# Reading a nanobody interface with a wheat replication protein

The target is a Triticum protein annotated as containing the first OB fold domain of replication protein A 70 kDa DNA-binding subunit B/D.

Target sequence: MNFHRVQMEHIYHNCWIIQARVMWKAHIKENGMGNLYLQCILLDRHGTKMEAIAYNSQAIRFNSVLETGRTYDFNRVGFNPTEMPDGHFWYLAMDFVTTLSSTTEVRCRCNK

Starting nanobody: EVQLVESGGGLVRAGGSLRLSCAASLRSSSLVIFVMGWFRQDPGKEREFVAAINLRRGKTSYPDSVKGRFTISKDNARNAVYLQMNNLKPEDTAVYYCAVVVYPPGNPEWYHYWGQGTQVTVSS

A model of the two together, with the target as the first chain:
Amino acid sequence: MNFHRVQMEHIYHNCWIIQARVMWKAHIKENGMGNLYLQCILLDRHGTKMEAIAYNSQAIRFNSVLETGRTYDFNRVGFNPTEMPDGHFWYLAMDFVTTLSSTTEVRCRCNK
Amino acid sequence: EVQLVESGGGLVRAGGSLRLSCAASLRSSSLVIFVMGWFRQDPGKEREFVAAINLRRGKTSYPDSVKGRFTISKDNARNAVYLQMNNLKPEDTAVYYCAVVVYPPGNPEWYHYWGQGTQVTVSS
Repeated sequence: MNFHRVQMEHIYHNCWIIQARVMWKAHIKENGMGNLYLQCILLDRHGTKMEAIAYNSQAIRFNSVLETGRTYDFNRVGFNPTEMPDGHFWYLAMDFVTTLSSTTEVRCRCNK
Repeated sequence: EVQLVESGGGLVRAGGSLRLSCAASLRSSSLVIFVMGWFRQDPGKEREFVAAINLRRGKTSYPDSVKGRFTISKDNARNAVYLQMNNLKPEDTAVYYCAVVVYPPGNPEWYHYWGQGTQVTVSS
């Protein structure tokens, strides 16, 4: 899946595969509901940026796995609207965010 | 949890019209519906995307196969969407499923809920 092709039809599934470089990774933060979250900026192979988000135990897991500057294959990602009820701040002006869930798997391409 | 109630399916002649309805009931006030839409499925085939609408901004999406013939609309007060299907063709015969994307605040896993389906049959 290329970030520029993401549309509303793609948000109904969490089966998407992307290859992206981690351009920036925020420190884990806590929202007003007491949930931890991790925000990243990803750059796909076609030069399109999108933010990624992970919550709670997934924020901790992906914070330990993902390194800024590294390229990964992400398997089983979702996409969701950037419009969130908690007034969440996004660094990018995008219609969609990449969602990293408990079923999401990553593989570093650093050996290539 | 979300319950979806679909209605408006039936038998119609080619060239005719139908209007499908889908109403969502939320069991929790913390759940927010962001996107509602329709998929369809012929026996032995995979589900095909038909239409979606973002409930907050009203933005719509359609595949080329239905653009110009189908229109999705929303009623936010009722958590409902409608699919107006015009100029129906025999190829539009399928079970039509309402689908929703729900975001509970702070939950990293988005929930997808599907209706039971409503049959649309287009006779030549």

The site includes the target's Met8, Glu9, Ile11 and Tyr12, in and just after a helix, a strand surface around Tyr55 and Asn80, and a loop bearing Glu83, Met84 and Pro85. Numbering is sequential along each chain and follows no antibody scheme. Both the structures and the binding changes are computed, not measured.

## CDR2 and CDR1 beside the target's Met8 and Glu83

The binder's Ile53 grazes target Met8, and its Ser61 rests against the same residue. What happens with Ile53Met and Ser61Gly together?

Result: The mutant scores below the starting nanobody, which remains the working design. It cannot be placed reliably on the target, so there are no contacts to explain the drop.

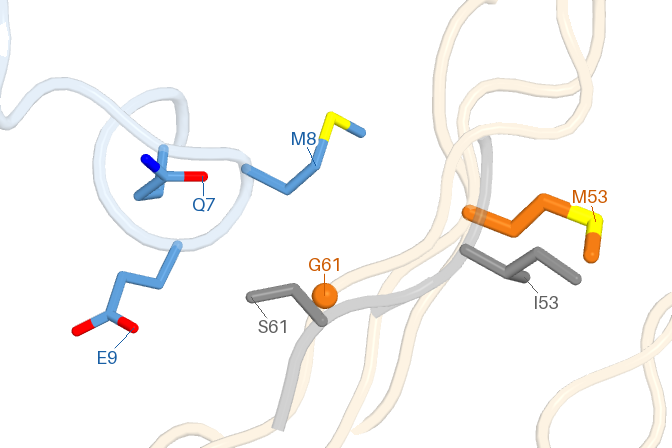
Ser61Gly and Ile53Met near target Gln7, Met8 and Glu9, with old side chains gray, new ones orange and target residues blue. Dashes in these pictures mark polar contacts in a single prediction; the text counts only contacts that most of the models share.

Asn54 in CDR2 hydrogen-bonds to target Glu83. Does lengthening it by one carbon, with Asn54Gln, matter?

Result: The replacement is predicted to be neutral and is not kept. Gln54 gives up the hydrogen bond and lies against target Met8, perhaps an even trade.

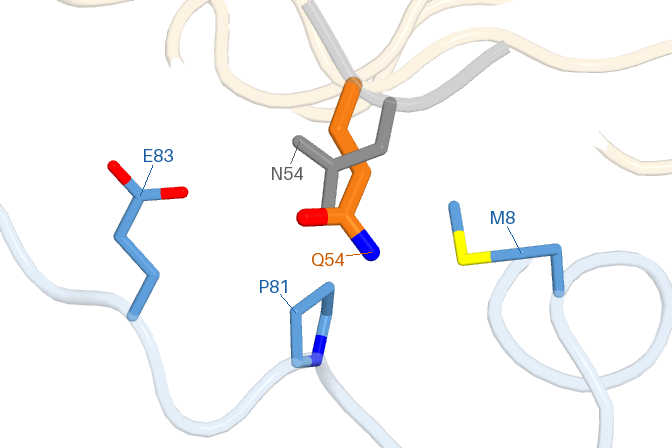
Asn54Gln with target Met8, Pro81 and Glu83.

Phe34 in CDR1 leans on the target's Glu83, Met84 and Pro85. How does the smaller side chain of Phe34Leu fare?

Result: Predicted affinity rises, and Leu34 enters the working design. It contacts target Pro81 instead, while binder Arg56 gains contact with target Glu83 and the backbone of binder Gly106 bonds to target Asn35. A smaller hydrophobic group may let the neighbouring loops settle closer.

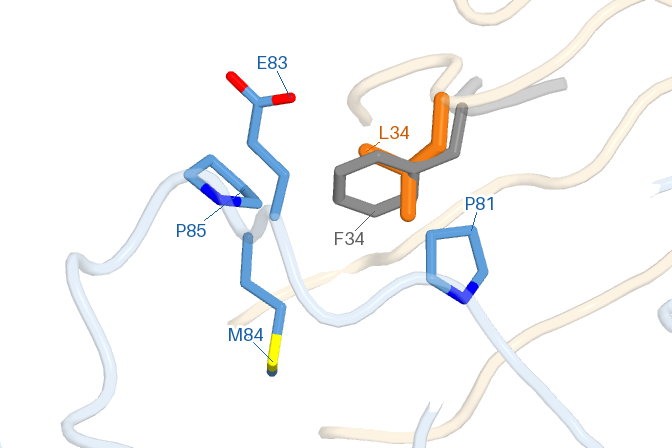
Phe34Leu among target Pro81, Glu83, Met84 and Pro85.

The binder's Ala52 touches target Met8, while its Tyr103 meets target Met84 and Pro85 and hydrogen-bonds to Asp86. What follows from Ala52Phe with Tyr103Phe?

Result: The pair scores far below the working design, and no dependable binding geometry emerges. Crowding at position 52 and loss of the tyrosine hydroxyl are both plausible causes.

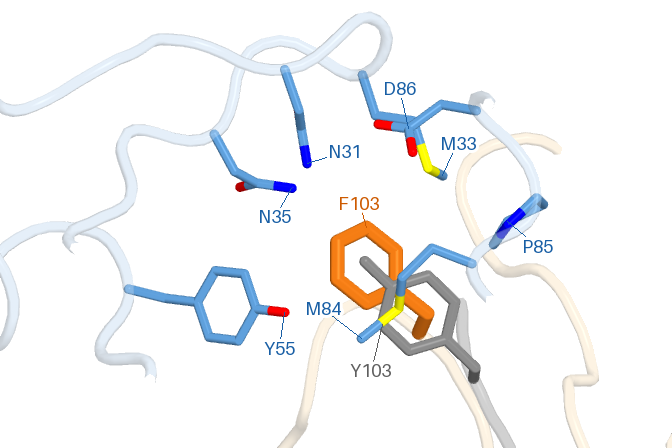
Tyr103Phe with nearby target residues, including Met84, Pro85 and Asp86.

Suppose Ala52, beside target Met8, grows only a little, and CDR1's Val32, against target Pro85, changes too. What do Ala52Val and Val32His do?

Result: They are predicted to be deleterious. His32 retains the proline contact, and Val52 reaches target Tyr12 as well as Met8. New hydrogen bonds form elsewhere, but binder Arg57 no longer nestles against target Glu83, so the added contacts may come at the expense of fit.

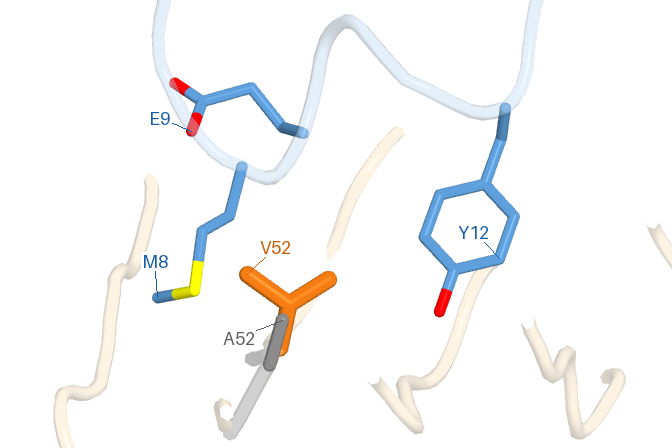
Ala52Val beside target Met8, Glu9 and Tyr12.

## CDR3 and its neighbours across the target's helix and strands

In CDR3, Val101 sits against target Ile11 and Tyr12, and Pro105 against target Pro85. Where do Val101Leu and Pro105Gln lead?

Result: Predicted affinity falls. Leu101 keeps target Ile11 but exchanges Tyr12 for Pro81, which binder Leu34 stops touching, and Gln105 only skims target Pro85. The two leucines may compete for space, though the glutamine could also contribute.

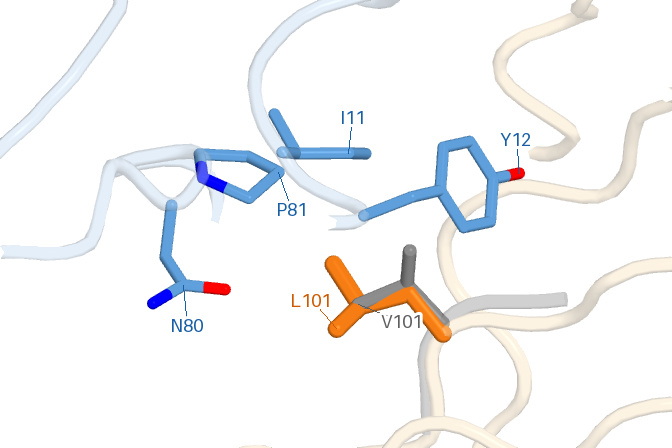
Val101Leu with target Ile11, Tyr12, Asn80 and Pro81.

The binder's Arg56 forms a salt bridge with target Glu83, and its Trp110 spreads over target Ile53, Tyr55, Asn80, Met84, Val97 and Thr99. What should we expect from Arg56Asn and Trp110Lys?

Result: They are predicted to destabilize the complex greatly. Asn56 touches the glutamate without a salt bridge, and Lys110 finds no lasting partner. A slender, charged chain is probably a poor substitute for a broad ring on this largely nonpolar patch, although the two effects are not separated.

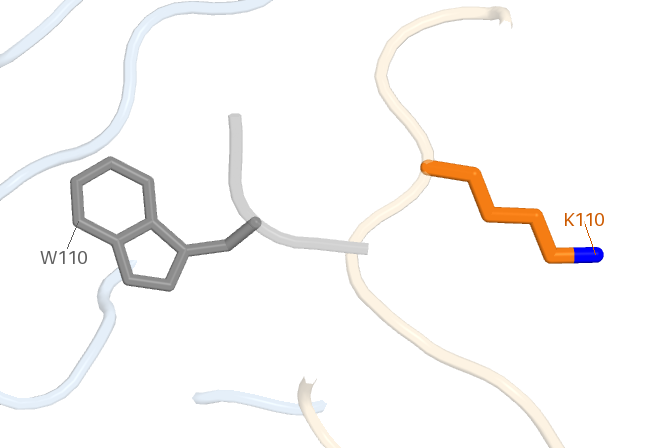
Trp110Lys, with the old binder laid onto the new pose and no target residue near enough to draw.

Return to binder Ala52 and its contact with target Met8. What does a long but flexible side chain, Ala52Met, do alone?

Result: Predicted affinity falls sharply, and the binding geometry becomes uncertain. This time the loss belongs to position 52, suggesting that there is little room there.

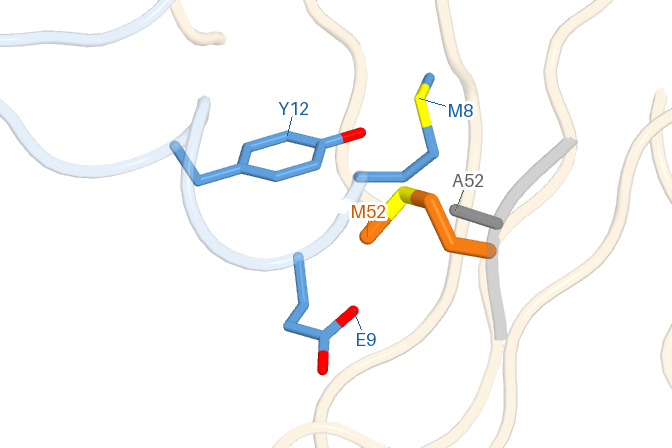
Ala52Met near target Met8, Glu9 and Tyr12.

Ala99 in CDR3 touches target Tyr12 and hydrogen-bonds to it through the backbone. How does the extra hydrophobic surface of Ala99Ile play out?

Result: The mutant scores below the working design. Ile99 still touches the tyrosine, but the hydrogen bond is gone, possibly because the branched side chain nudges the ring out of position.

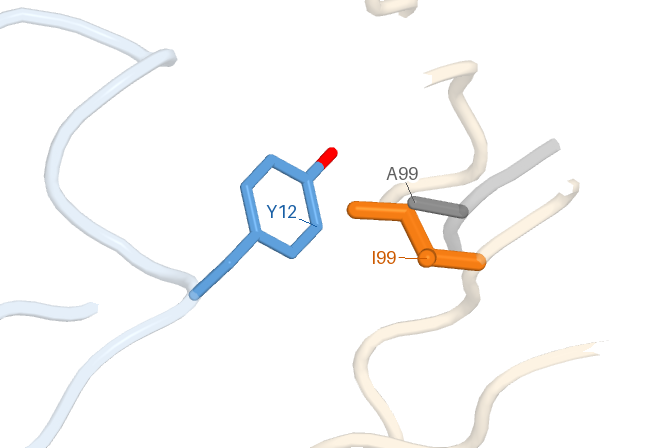
Ala99Ile next to target Tyr12.

The backbone of binder Gly106 bonds to target Asn35. Binder His112 rests on target Tyr12 and bonds to the backbone there and at Ile11. What comes of Gly106Leu with His112Lys?

Result: The pair is predicted to be beneficial, and both join the working design. Leu106 preserves the backbone bond and adds a hydrophobic contact with target Met33. Lys112 keeps the bond to target Ile11 and makes another to Asn80. Either addition could account for the gain.

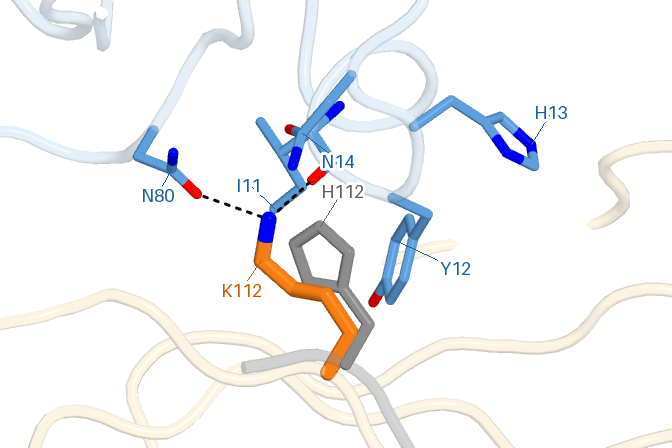
His112Lys with target Ile11, Tyr12, His13, Asn14 and Asn80.

## Around the target's Tyr12 and Met8

Binder Gly37 makes a backbone hydrogen bond to target Tyr12, and binder Thr60 just brushes target Met8. How does the interface respond to Gly37Ile and Thr60Phe?

Result: The mutant is predicted to be strongly deleterious. The nanobody shifts, with Ile37 meeting target Ile11 and Phe60 making no persistent contact. Binder positions 37 and 99 both let go of target Tyr12, suggesting that isoleucine fills space the tyrosine needs.

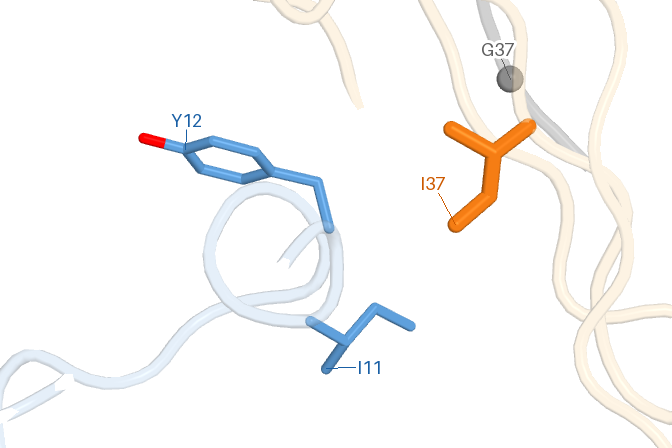
Gly37Ile beside target Ile11 and Tyr12.

In CDR2, Asn54 now lightly touches target Met8 and Glu83, while Ser61 still lies against that methionine. What about Asn54Asp with Ser61Leu?

Result: Predicted affinity falls steeply, with no trustworthy arrangement of the complex. Aspartate might repel the nearby glutamate, or leucine might crowd the helix, but no contacts are available to check either idea.

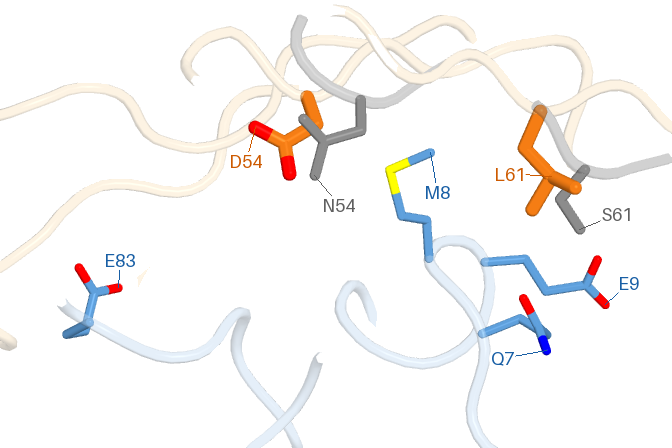
Ser61Leu and Asn54Asp with target Gln7, Met8, Glu9 and Glu83.

Target Tyr12, bonded to binder Gly37, also has a glancing contact with binder Val100. What if Gly37Ile is paired with the conservative Val100Ile?

Result: This mutant also scores far below the working design. The nanobody moves again, Ile37 meets target Ile11, Ile100 has no stable partner, and binder Ala99 loses its bond to target Tyr12. The recurring pattern points to Gly37Ile, though it is never tested alone.

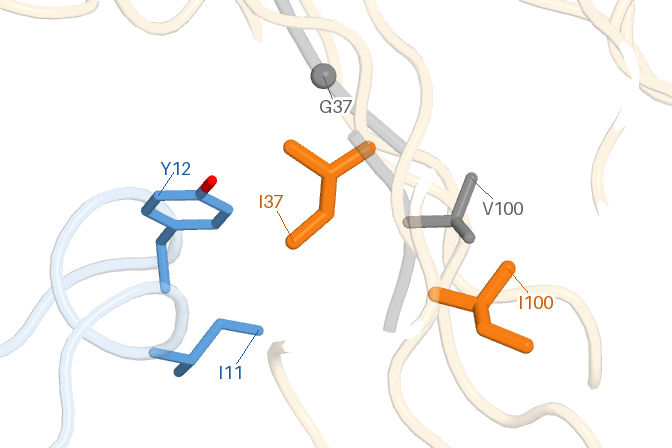
Gly37Ile and Val100Ile near target Ile11 and Tyr12.

## Polar contacts and the edges of the site

The binder's Arg56 holds its salt bridge to target Glu83, whereas its Pro104 has no regular contact with the target. What do Arg56Lys and Pro104Asp bring?

Result: They are predicted to stabilize the complex, and the working design takes both. Neither new residue consistently touches the target, though binder Asn54 regains its hydrogen bond to target Glu83. The contacts do not readily explain the gain.

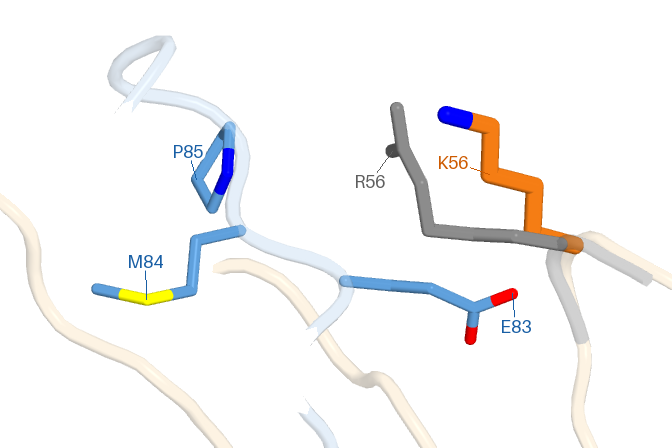
Arg56Lys with target Glu83, Met84 and Pro85.

Binder Lys112 now touches target Tyr12 while bonding to Ile11 and Asn80, and binder Ala52 remains against target Met8. How does Ala52Ile fare with the reversion Lys112His?

Result: The combination is predicted to be highly deleterious. His112 retains the lysine's contacts, while Ile52 extends to target Glu9 and Tyr12 as well as Met8, which binder Ser61 no longer touches. Crowding at position 52 is the likelier cause, consistent with every larger residue tried there.

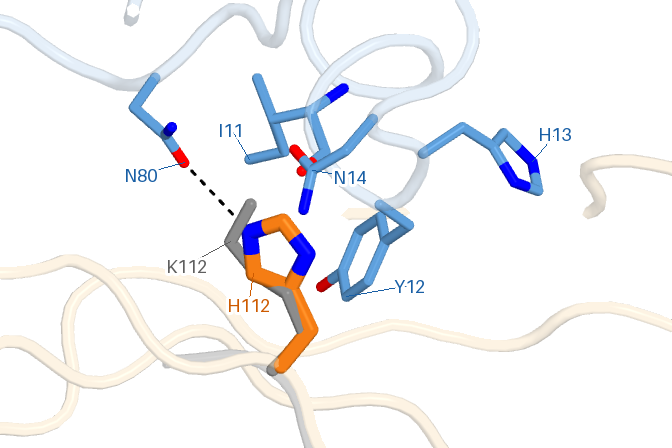
Lys112His among target Ile11, Tyr12, His13, Asn14 and Asn80.

Neither Ile33 in CDR1 nor Asn107 in CDR3 keeps a contact with the target. Do Ile33Val and Asn107Pro make a difference?

Result: Predicted affinity is about unchanged, and neither is adopted. Val33 stays clear of the target and Pro107 only grazes its Asn35 and Asn56. Binder Trp110 loses touch with target Ile53, apparently at little net cost.

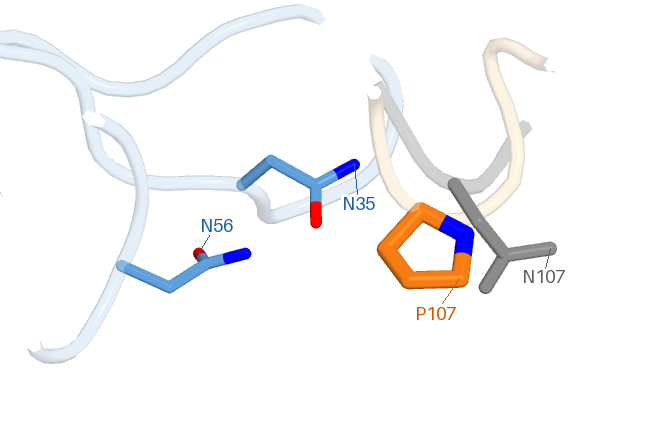
Asn107Pro near target Asn35 and Asn56.

## The whole interface

The best design carries Phe34Leu, Arg56Lys, Pro104Asp, Gly106Leu and His112Lys. It scores far above the starting nanobody, and its interface is predicted with confidence.

Final sequence: EVQLVESGGGLVRAGGSLRLSCAASLRSSSLVILVMGWFRQDPGKEREFVAAINLKRGKTSYPDSVKGRFTISKDNARNAVYLQMNNLKPEDTAVYYCAVVVYDPLNPEWYKYWGQGTQVTVSS

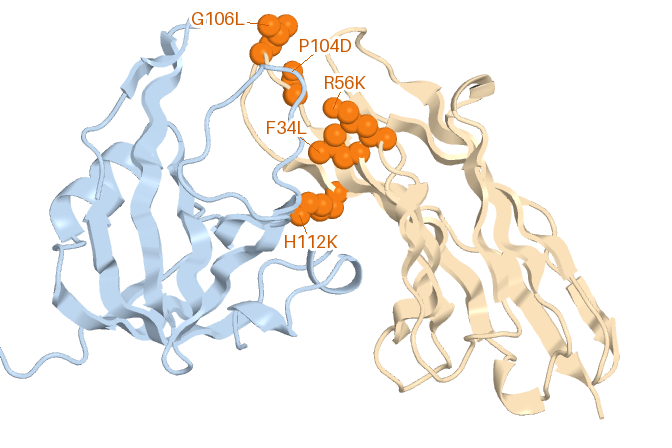
The final complex, with the target pale blue, the binder pale orange and side chains that differ from the start as orange spheres.

So what does this target want? Around its Met8, Ile11 and Tyr12, the predictions favor hydrophobic contact from binder Val35, Phe39 and Val101, with small residues at Gly37, Ala52 and Ala99 apparently leaving room. On its strands they favor the broad ring of binder Trp110, and leucine over phenylalanine at binder position 34. The binder's Val32 and Tyr103 cover target Pro85, while its Arg57 offers a positive charge to target Glu83 and Asp95.

The predictions also favor two pairs whose members are not tested singly: hydrophobic Leu106 with hydrogen-bonding Lys112, reaching target Met33 and Asn80 respectively, and Lys56 with Asp104, for reasons that remain unclear.

They argue most directly against bulk at binder positions 52 and 99, and probably at 37. Paired replacements also suggest avoiding lysine at 110 and an acid at 54, and leaving Ser61 in place. At this site, a larger side chain can touch more of the target and still lower predicted affinity.